Researcher: The target is a peptidase inhibitor I78 family protein from Roseicyclus: MRPMIALALALLPACVQAQSDDACGAAGFQGLIGQTGQIARLLELAQPARVIGPGDMVTMDYRPDRINFEIDDHDRIAVVRCG

The starting design is a 94-residue minibinder: DKSFSDISDDELIELIIILLPFFYNNPGLSADTTLTAMKLIEKLLANIKDKELRRKTLKEAIEMLRSIKKNGYFKYLSDEEFESFIKKMEKEVQ

Backbone model:
């Protein structure tokens, strides 16, 4: 007899809302992590955006409405965050 | 403003194949994020150079997007907004 699927209970804690921490909408793009950096370069976003390659120098400023796609050495999206 | 025309048909199709499952993996997407990803799919399709391949890929992409919508994804995008985008895509990619 197969047990009931009790997976995904670890997903229930997501009832906590990320208020204001996601002014750039980065949460919606987390599913692109691991995919080719070309997607990040080709997206046409309403908010300010940066694609940050390995070893790129970036400005020291923090902009909560700017989305950042950090690209690894294999041209894959590694991090999607606001700043 | 992007260099879509420099991308080969093979790579354009590869990117579309990546983007379509993105919607299944992210069922709570906002309407804005959904439309942003759909606009990228439209531009990728429009830049496929082989006319027959473009037509076939457009048909398949639309069938998949409709299936995604029918299965309860794109909750924050109304049926009217969704179909309006599909019709725009059909017109513009031709």
């Amino acid at each position: 007899m197969r047990p009931m699927i009790a997976l995904a209970l670890a997903l229930l804690p997501a009832c906590v809302q990320a208020q204001s921490d996601d002014a750039c909408g980065a949460a919606g793009f987390q599913g692109l992590i691991g995919q080719t950096g070309q997607i990040a370069r080709l997206l046409e976003l309403a908010q300010p955006a940066r694609v940050i390659g390995p070893g790129d120098m970036v400005t020291m400023d923090y902009r909560p409405d700017r989305i950042n796609f950090e690209i690894d050495d294999h041209d894959r999206i590694a991090v999607v965050r606001c700043g | 403003d992007k260099s879509f025309s420099d991308i080969s048909d093979d790579e354009l199709i590869e990117l579309i194949i990546i983007l379509l499952p993105f919607f299944y993996n992210n069922p709570g997407l906002s309407a804005d994020t959904t439309l942003t990803a759909m606009k990228l799919i439209e531009k990728l399709l429009a830049n496929i150079k082989d006319k027959e391949l473009r037509r076939k890929t457009l048909k398949e992409a639309i069938e998949m997007l409709r299936s995604i919508k029918k299965n309860g994804y794109f909750k924050y995008l109304s049926d009217e907004e969704f179909e309006s985008f599909i019709k725009k895509m059909e017109k513009e990619v031709q």

Where does it sit?

Modeller: Mainly through its first two helices, it covers the target's helical residues G28, F29, G31, L32, Q38, I39 and L42 and loop residues Q35, L43 and E44. Every structure and outcome here is computed, with no experimental confirmation.

Researcher: The first step is F4I with P21R. Binder loop residue F4 rests on target L42, while P21 in helix 1 has no stable contact. Is tighter binding predicted?

Modeller: Yes, tighter, and both changes are carried forward. I4 keeps target L42, and R21 makes no lasting contact. The binder shifts, bringing its I7 against target Q38 and its T36 against target F29. That reseating may explain the gain, though neither change can be credited alone.

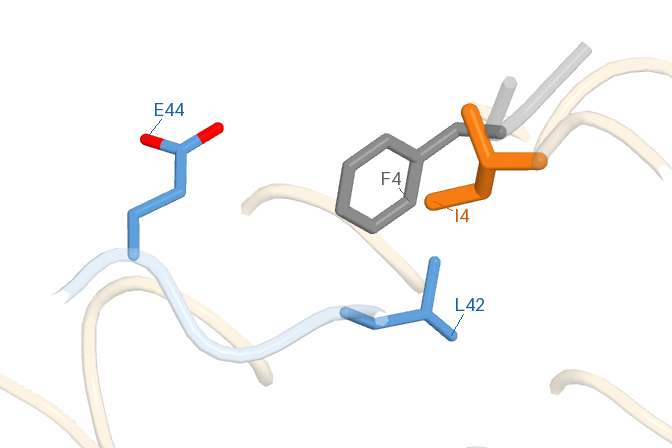
F4I beside target L42 and E44, with the old side chain gray, the new one orange and target residues blue. Only one of the repeated predictions is pictured each time, with dashes for its possible hydrogen bonds; some don't hold up in repeat predictions, and the text doesn't count them.

Researcher: Next come D1A and F22H. Binder D1 has no regular partner, and F22 in helix 1 covers target G31 and L32. Is affinity gained or lost?

Modeller: Predicted affinity falls sharply, so the running best stands. In a shifted pose, A1 grazes target R41, while H22 meets target F29, G31 and L32 and hydrogen-bonds to the G28 backbone. A more polar ring may suit this nonpolar patch poorly.

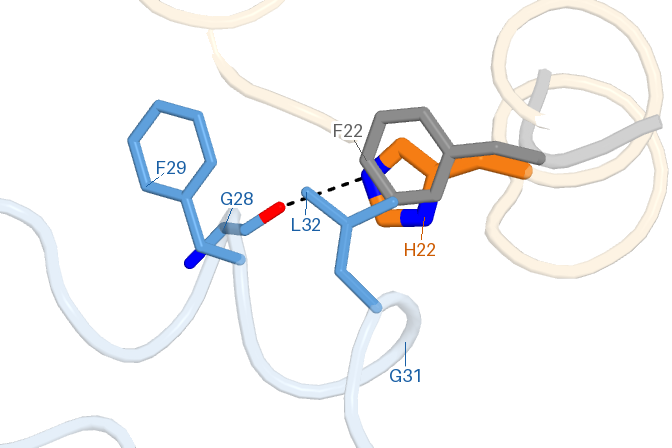
F22H with target G28, F29, G31 and L32.

Researcher: Binder loop residue I7 touches target Q38, and L15 in helix 1 touches target Q38 and I39. Would I7L with L15I bind better or worse?

Modeller: About the same is predicted, and neither is kept. I15 holds both partners, while L7 only brushes target Q38 and L42. Binder T36 leaves target F29, which suggests that contact is dispensable.

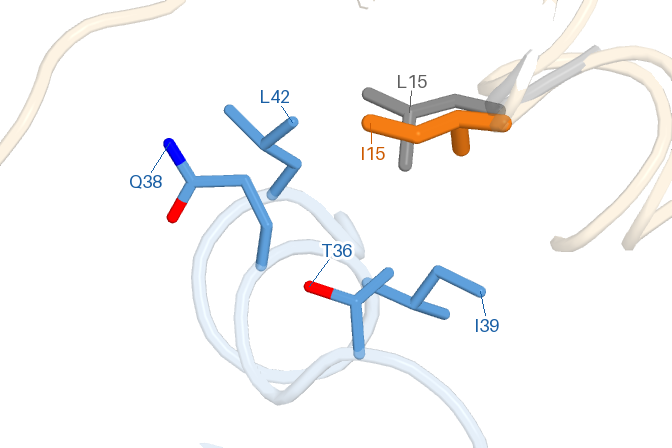
L15I with target T36, Q38, I39 and L42.

Researcher: Binder I18 in helix 1 lies against target Q35 and I39, and L40 in helix 2 against target I39, L42 and L43. Is binding lost with I18S and L40V?

Modeller: Yes, modelled binding declines steeply. S18 only skims its partners, V40 no longer reaches target I39, and the binder moves, parting its T33 from target G28. The smaller side chains probably leave target I39 poorly covered.

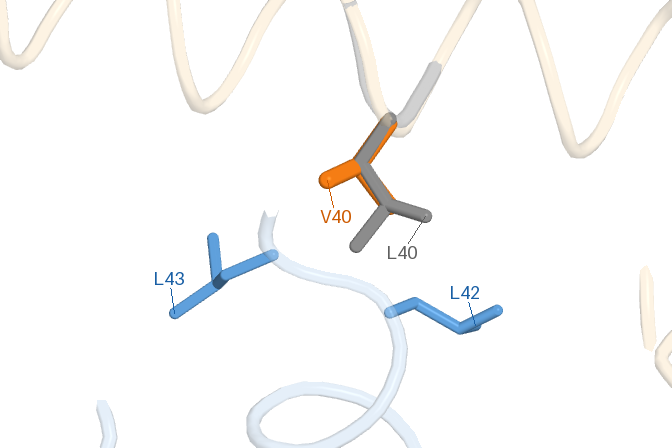
L40V with target L42 and L43, the old binder overlaid on the new pose.

Researcher: Would I regret ordering L19I with L40Y? Binder L19 in helix 1 meets target I39, as does L40, which also covers target L42 and L43.

Modeller: Probably, as expected binding is far worse. No reliable pose emerges, so contacts cannot explain it. Tyrosine may be too bulky here, but its effect cannot be separated from that of L19I.

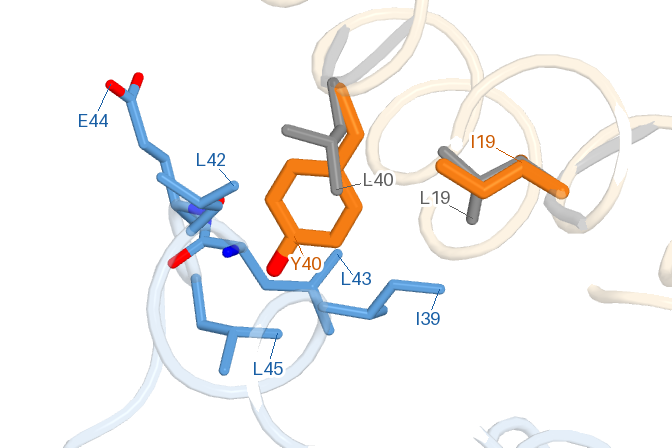
L40Y and L19I overlaid on the earlier pose, with target I39, L42, L43, E44 and L45.

Researcher: In binder helix 2, T36 touches target F29 and K43 forms a salt bridge with target E44. Do T36P and K43R enhance binding?

Modeller: Yes, predicted binding improves, and this becomes the running best. P36 sits against target L45. R43 retains the salt bridge, lies along target E44 and hydrogen-bonds to the backbone of target L42. Arginine's broad charged head plausibly serves both partners, though the proline may contribute too.

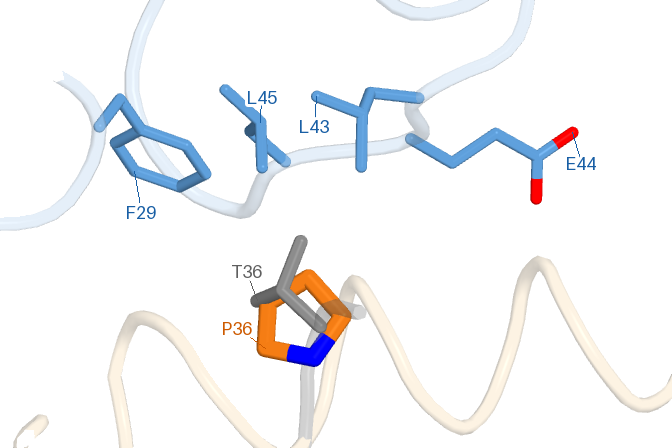
T36P with target F29, L43, E44 and L45.

Researcher: Then come D32E and R43Y. Binder D32 in helix 2 grazes target F29, and R43 holds target L42 and E44. Does this variant bind more tightly?

Modeller: No, far less tightly in the prediction. E32 brushes target D22, A23, G25, F29 and Q47. Y43 takes up target L45, while binder P36 moves to target Q47. Losing the salt bridge and backbone hydrogen bond is the likely cost.

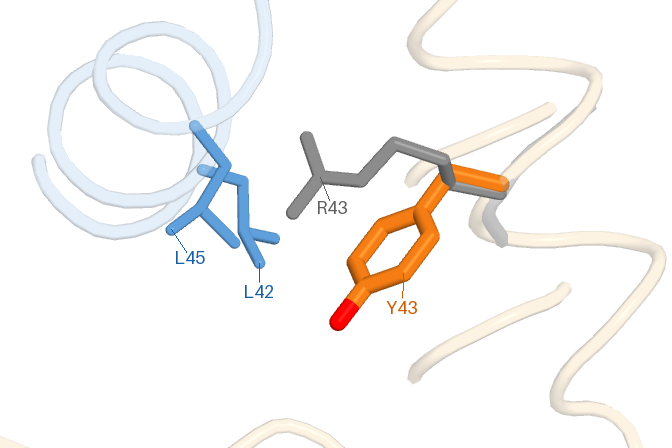
R43Y with target L42 and L45, the old binder overlaid on the new pose.

Researcher: Binder L12 in helix 1 has no steady partner, and T33 in helix 2 rests on target G28 and F29. Do L12R and T33V gain or lose affinity?

Modeller: Neither. Computed affinity is conserved, and the running best stays. V33 keeps both contacts, although binder I7 leaves target Q38. Valine resembles threonine in shape, so the hydroxyl seems unnecessary.

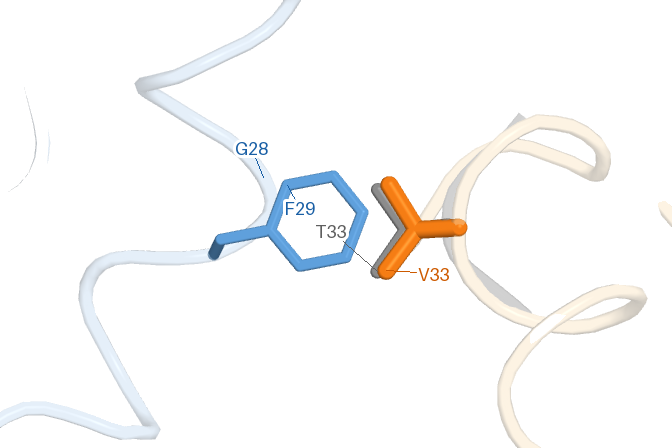
T33V with target G28 and F29.

Researcher: Suppose I order L15I with N71S. Binder L15 meets target Q38 and I39, while N71 in helix 3 is off the interface. Better or worse?

Modeller: Expected binding is about the same, and the pair is left behind. I15 has the same partners and S71 has none, consistent with one aliphatic side chain standing in for another.

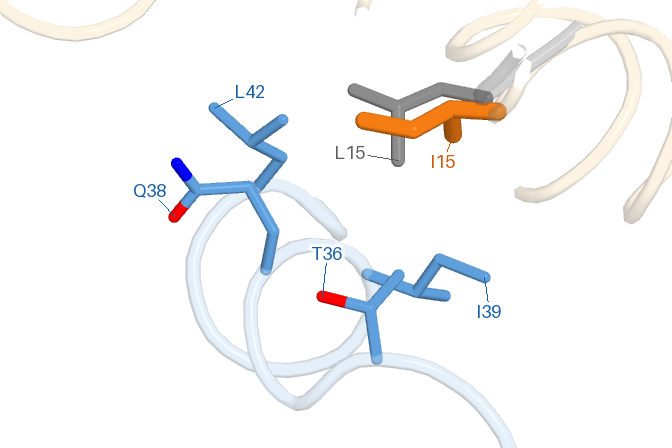
L15I beside target T36, Q38, I39 and L42.

Researcher: Binder F22 covers target G31 and L32, and binder loop residue L29 touches target G28. Is binding lost with F22L and L29A?

Modeller: Yes, predicted binding declines. L22 keeps its partners, but A29 loses contact. The pose shifts, and binder N26 hydrogen-bonds to the backbone of target G28, apparently too little to repay the reduced nonpolar surface.

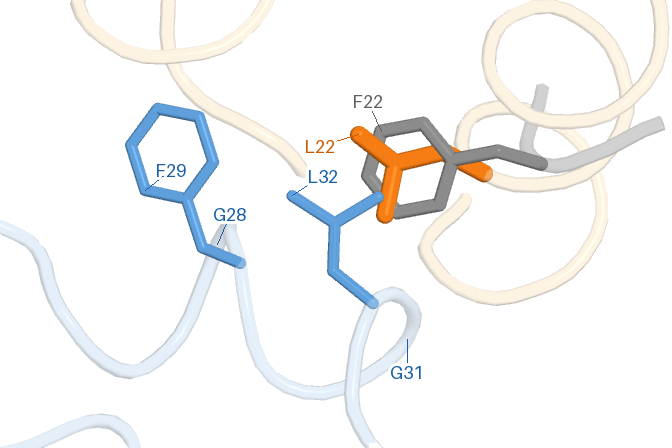
F22L with target G28, F29, G31 and L32.

Researcher: Would I regret S3L with T33V? Binder loop residue S3 makes no stable contact, and T33 lies on target G28 and F29.

Modeller: Not really. Modelled binding is unchanged, and so is the running best. L3 finds no partner and V33 preserves both contacts, again suggesting that shape is what counts there.

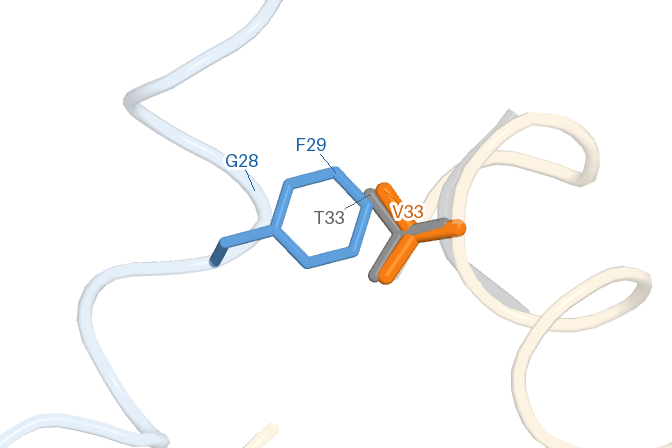
T33V beside target G28 and F29.

Researcher: Do L19I and T33Q enhance binding? Binder L19 touches target I39, and T33 still meets target G28 and F29.

Modeller: No, they reduce predicted binding. Those contacts survive, Q33 adds a hydrogen bond to the backbone of target G25, and binder F22 reaches target F29. The contacts do not explain this loss.

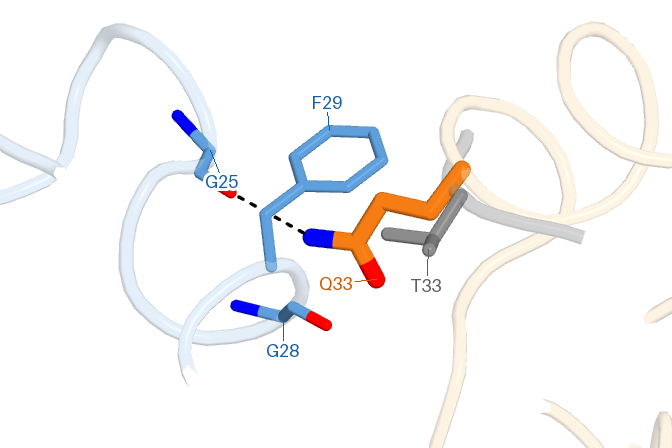
T33Q with target G25, G28 and F29.

Researcher: Binder I18 sits against target Q35 and I39, and F22 against target G31 and L32. Is binding tighter with I18Q and F22V?

Modeller: No, it is predicted to be much weaker. Q18 trades its packing for a hydrogen bond to the backbone of target T36, and V22 touches target L32 and Q35. Binder L15 loses target I39, and binder L29 loses target G28. Eroded hydrophobic packing is the probable cause.

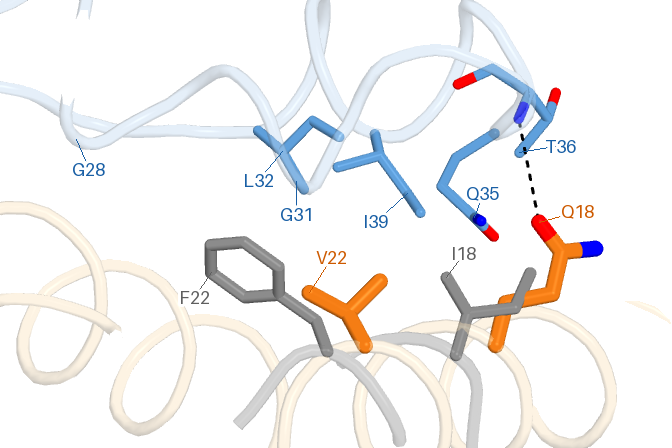
F22V and I18Q with target G28, G31, L32, Q35, T36 and I39.

Researcher: What happens to affinity with F22L and L40K? Binder F22 covers target G31 and L32, and L40 now covers target L42 and L43.

Modeller: Computed affinity drops heavily. There is no dependable pose to read contacts from, but placing a charged lysine against two leucines is likely to be costly, and losing the aromatic ring may add to that.

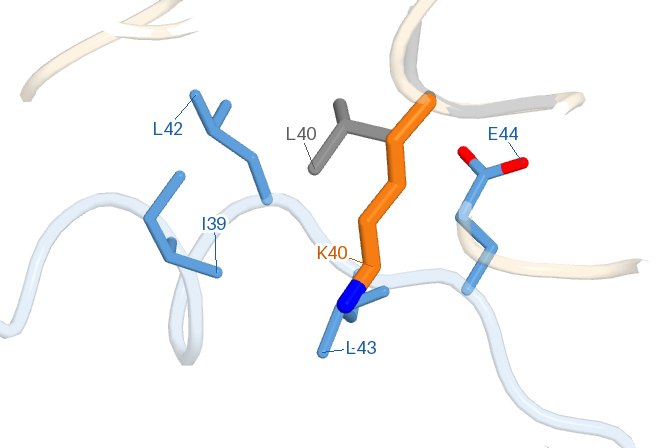
L40K overlaid on the earlier pose, with target I39, L42, L43 and E44.

Researcher: Binder L19 contacts target I39, and A37 in helix 2 just reaches target L43. Would L19K with A37E bind better or worse?

Modeller: Far worse, by prediction, and the binder's placement is uncertain. Both changes put charges by hydrophobic target residues, where shedding water would presumably go unrewarded.

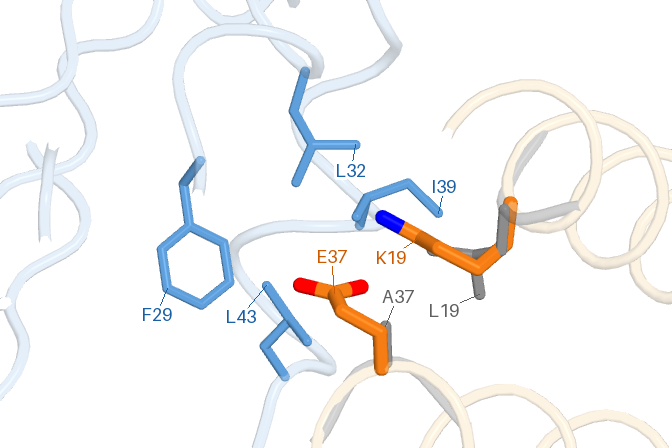
A37E and L19K overlaid on the earlier pose, with target F29, L32, I39 and L43.

Researcher: Is binding lost with L15I and F85V? Binder L15 lies against target Q38 and I39, while F85 in helix 4 has no regular target contact.

Modeller: No, predicted binding is preserved, though the changes are not adopted. I15 keeps both partners and V85 stays off the target, so the interface seems little disturbed.

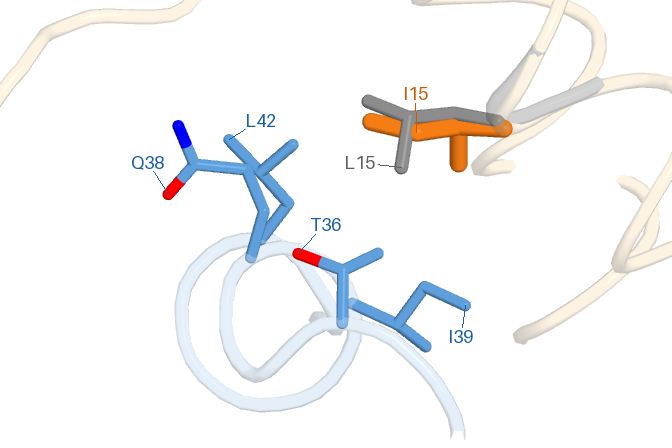
L15I with target T36, Q38, I39 and L42, the old binder overlaid on the new pose.

Researcher: Binder L19 meets target I39, and L40 meets target L42 and L43. Do L19F and L40F enhance binding?

Modeller: No, they greatly reduce modelled binding. F19 touches target L32 as well as I39 and F40 keeps its partners, but binder L15 loses target Q38. The rings may crowd the interface, although the contacts alone hardly explain so large a drop.

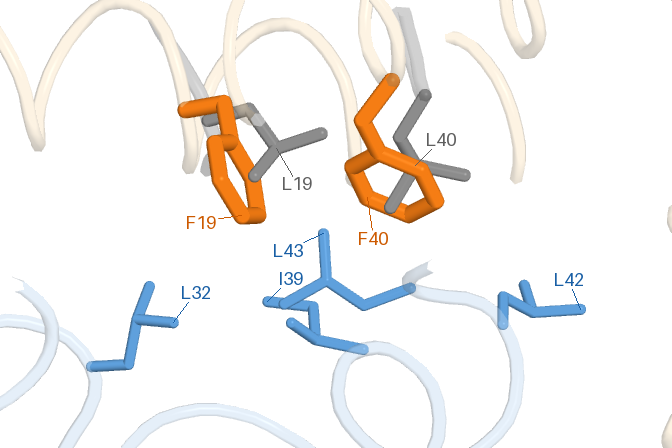
L40F and L19F with target L32, I39, L42 and L43.

Researcher: Which design is best overall?

Modeller: The one carrying F4I, P21R, T36P and K43R, which has a confidently modelled interface and is predicted to bind far better than the start: DKSISDISDDELIELIIILLRFFYNNPGLSADTTLPAMKLIERLLANIKDKELRRKTLKEAIEMLRSIKKNGYFKYLSDEEFESFIKKMEKEVQ

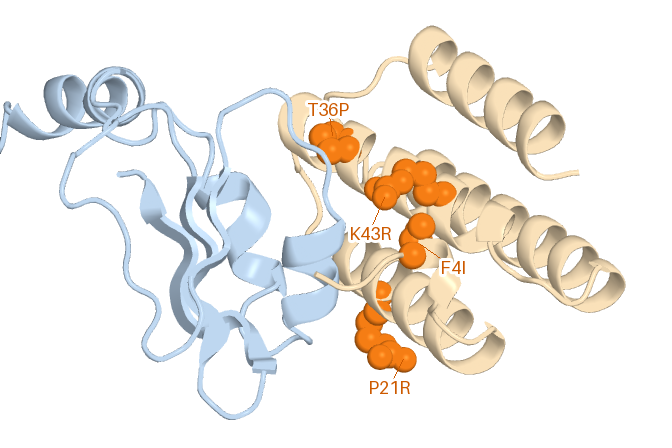
The final complex, with the target pale blue, the binder pale orange and side chains that differ from the start as orange spheres.

Researcher: So what does this target want from a binder?

Modeller: The predictions favor closely fitted hydrophobic side chains: binder I18 and L19 on target I39, binder L40 on target L42 and L43, and binder F22 and L29 over the patch formed by target G28, G31 and L32. At the edge, they favor binder R43 engaging target E44 and the L42 backbone, alongside binder P36 on target L45 and binder I4 on target L42. The binder tolerates isoleucine at 15 and valine at 33.

They disfavor charged, polar or smaller residues in that hydrophobic core, aromatic rings at 19 and 40, and giving up the salt bridge. New backbone hydrogen bonds do not appear to make up for lost packing. Because every step pairs two changes, each preference at a single position remains an inference.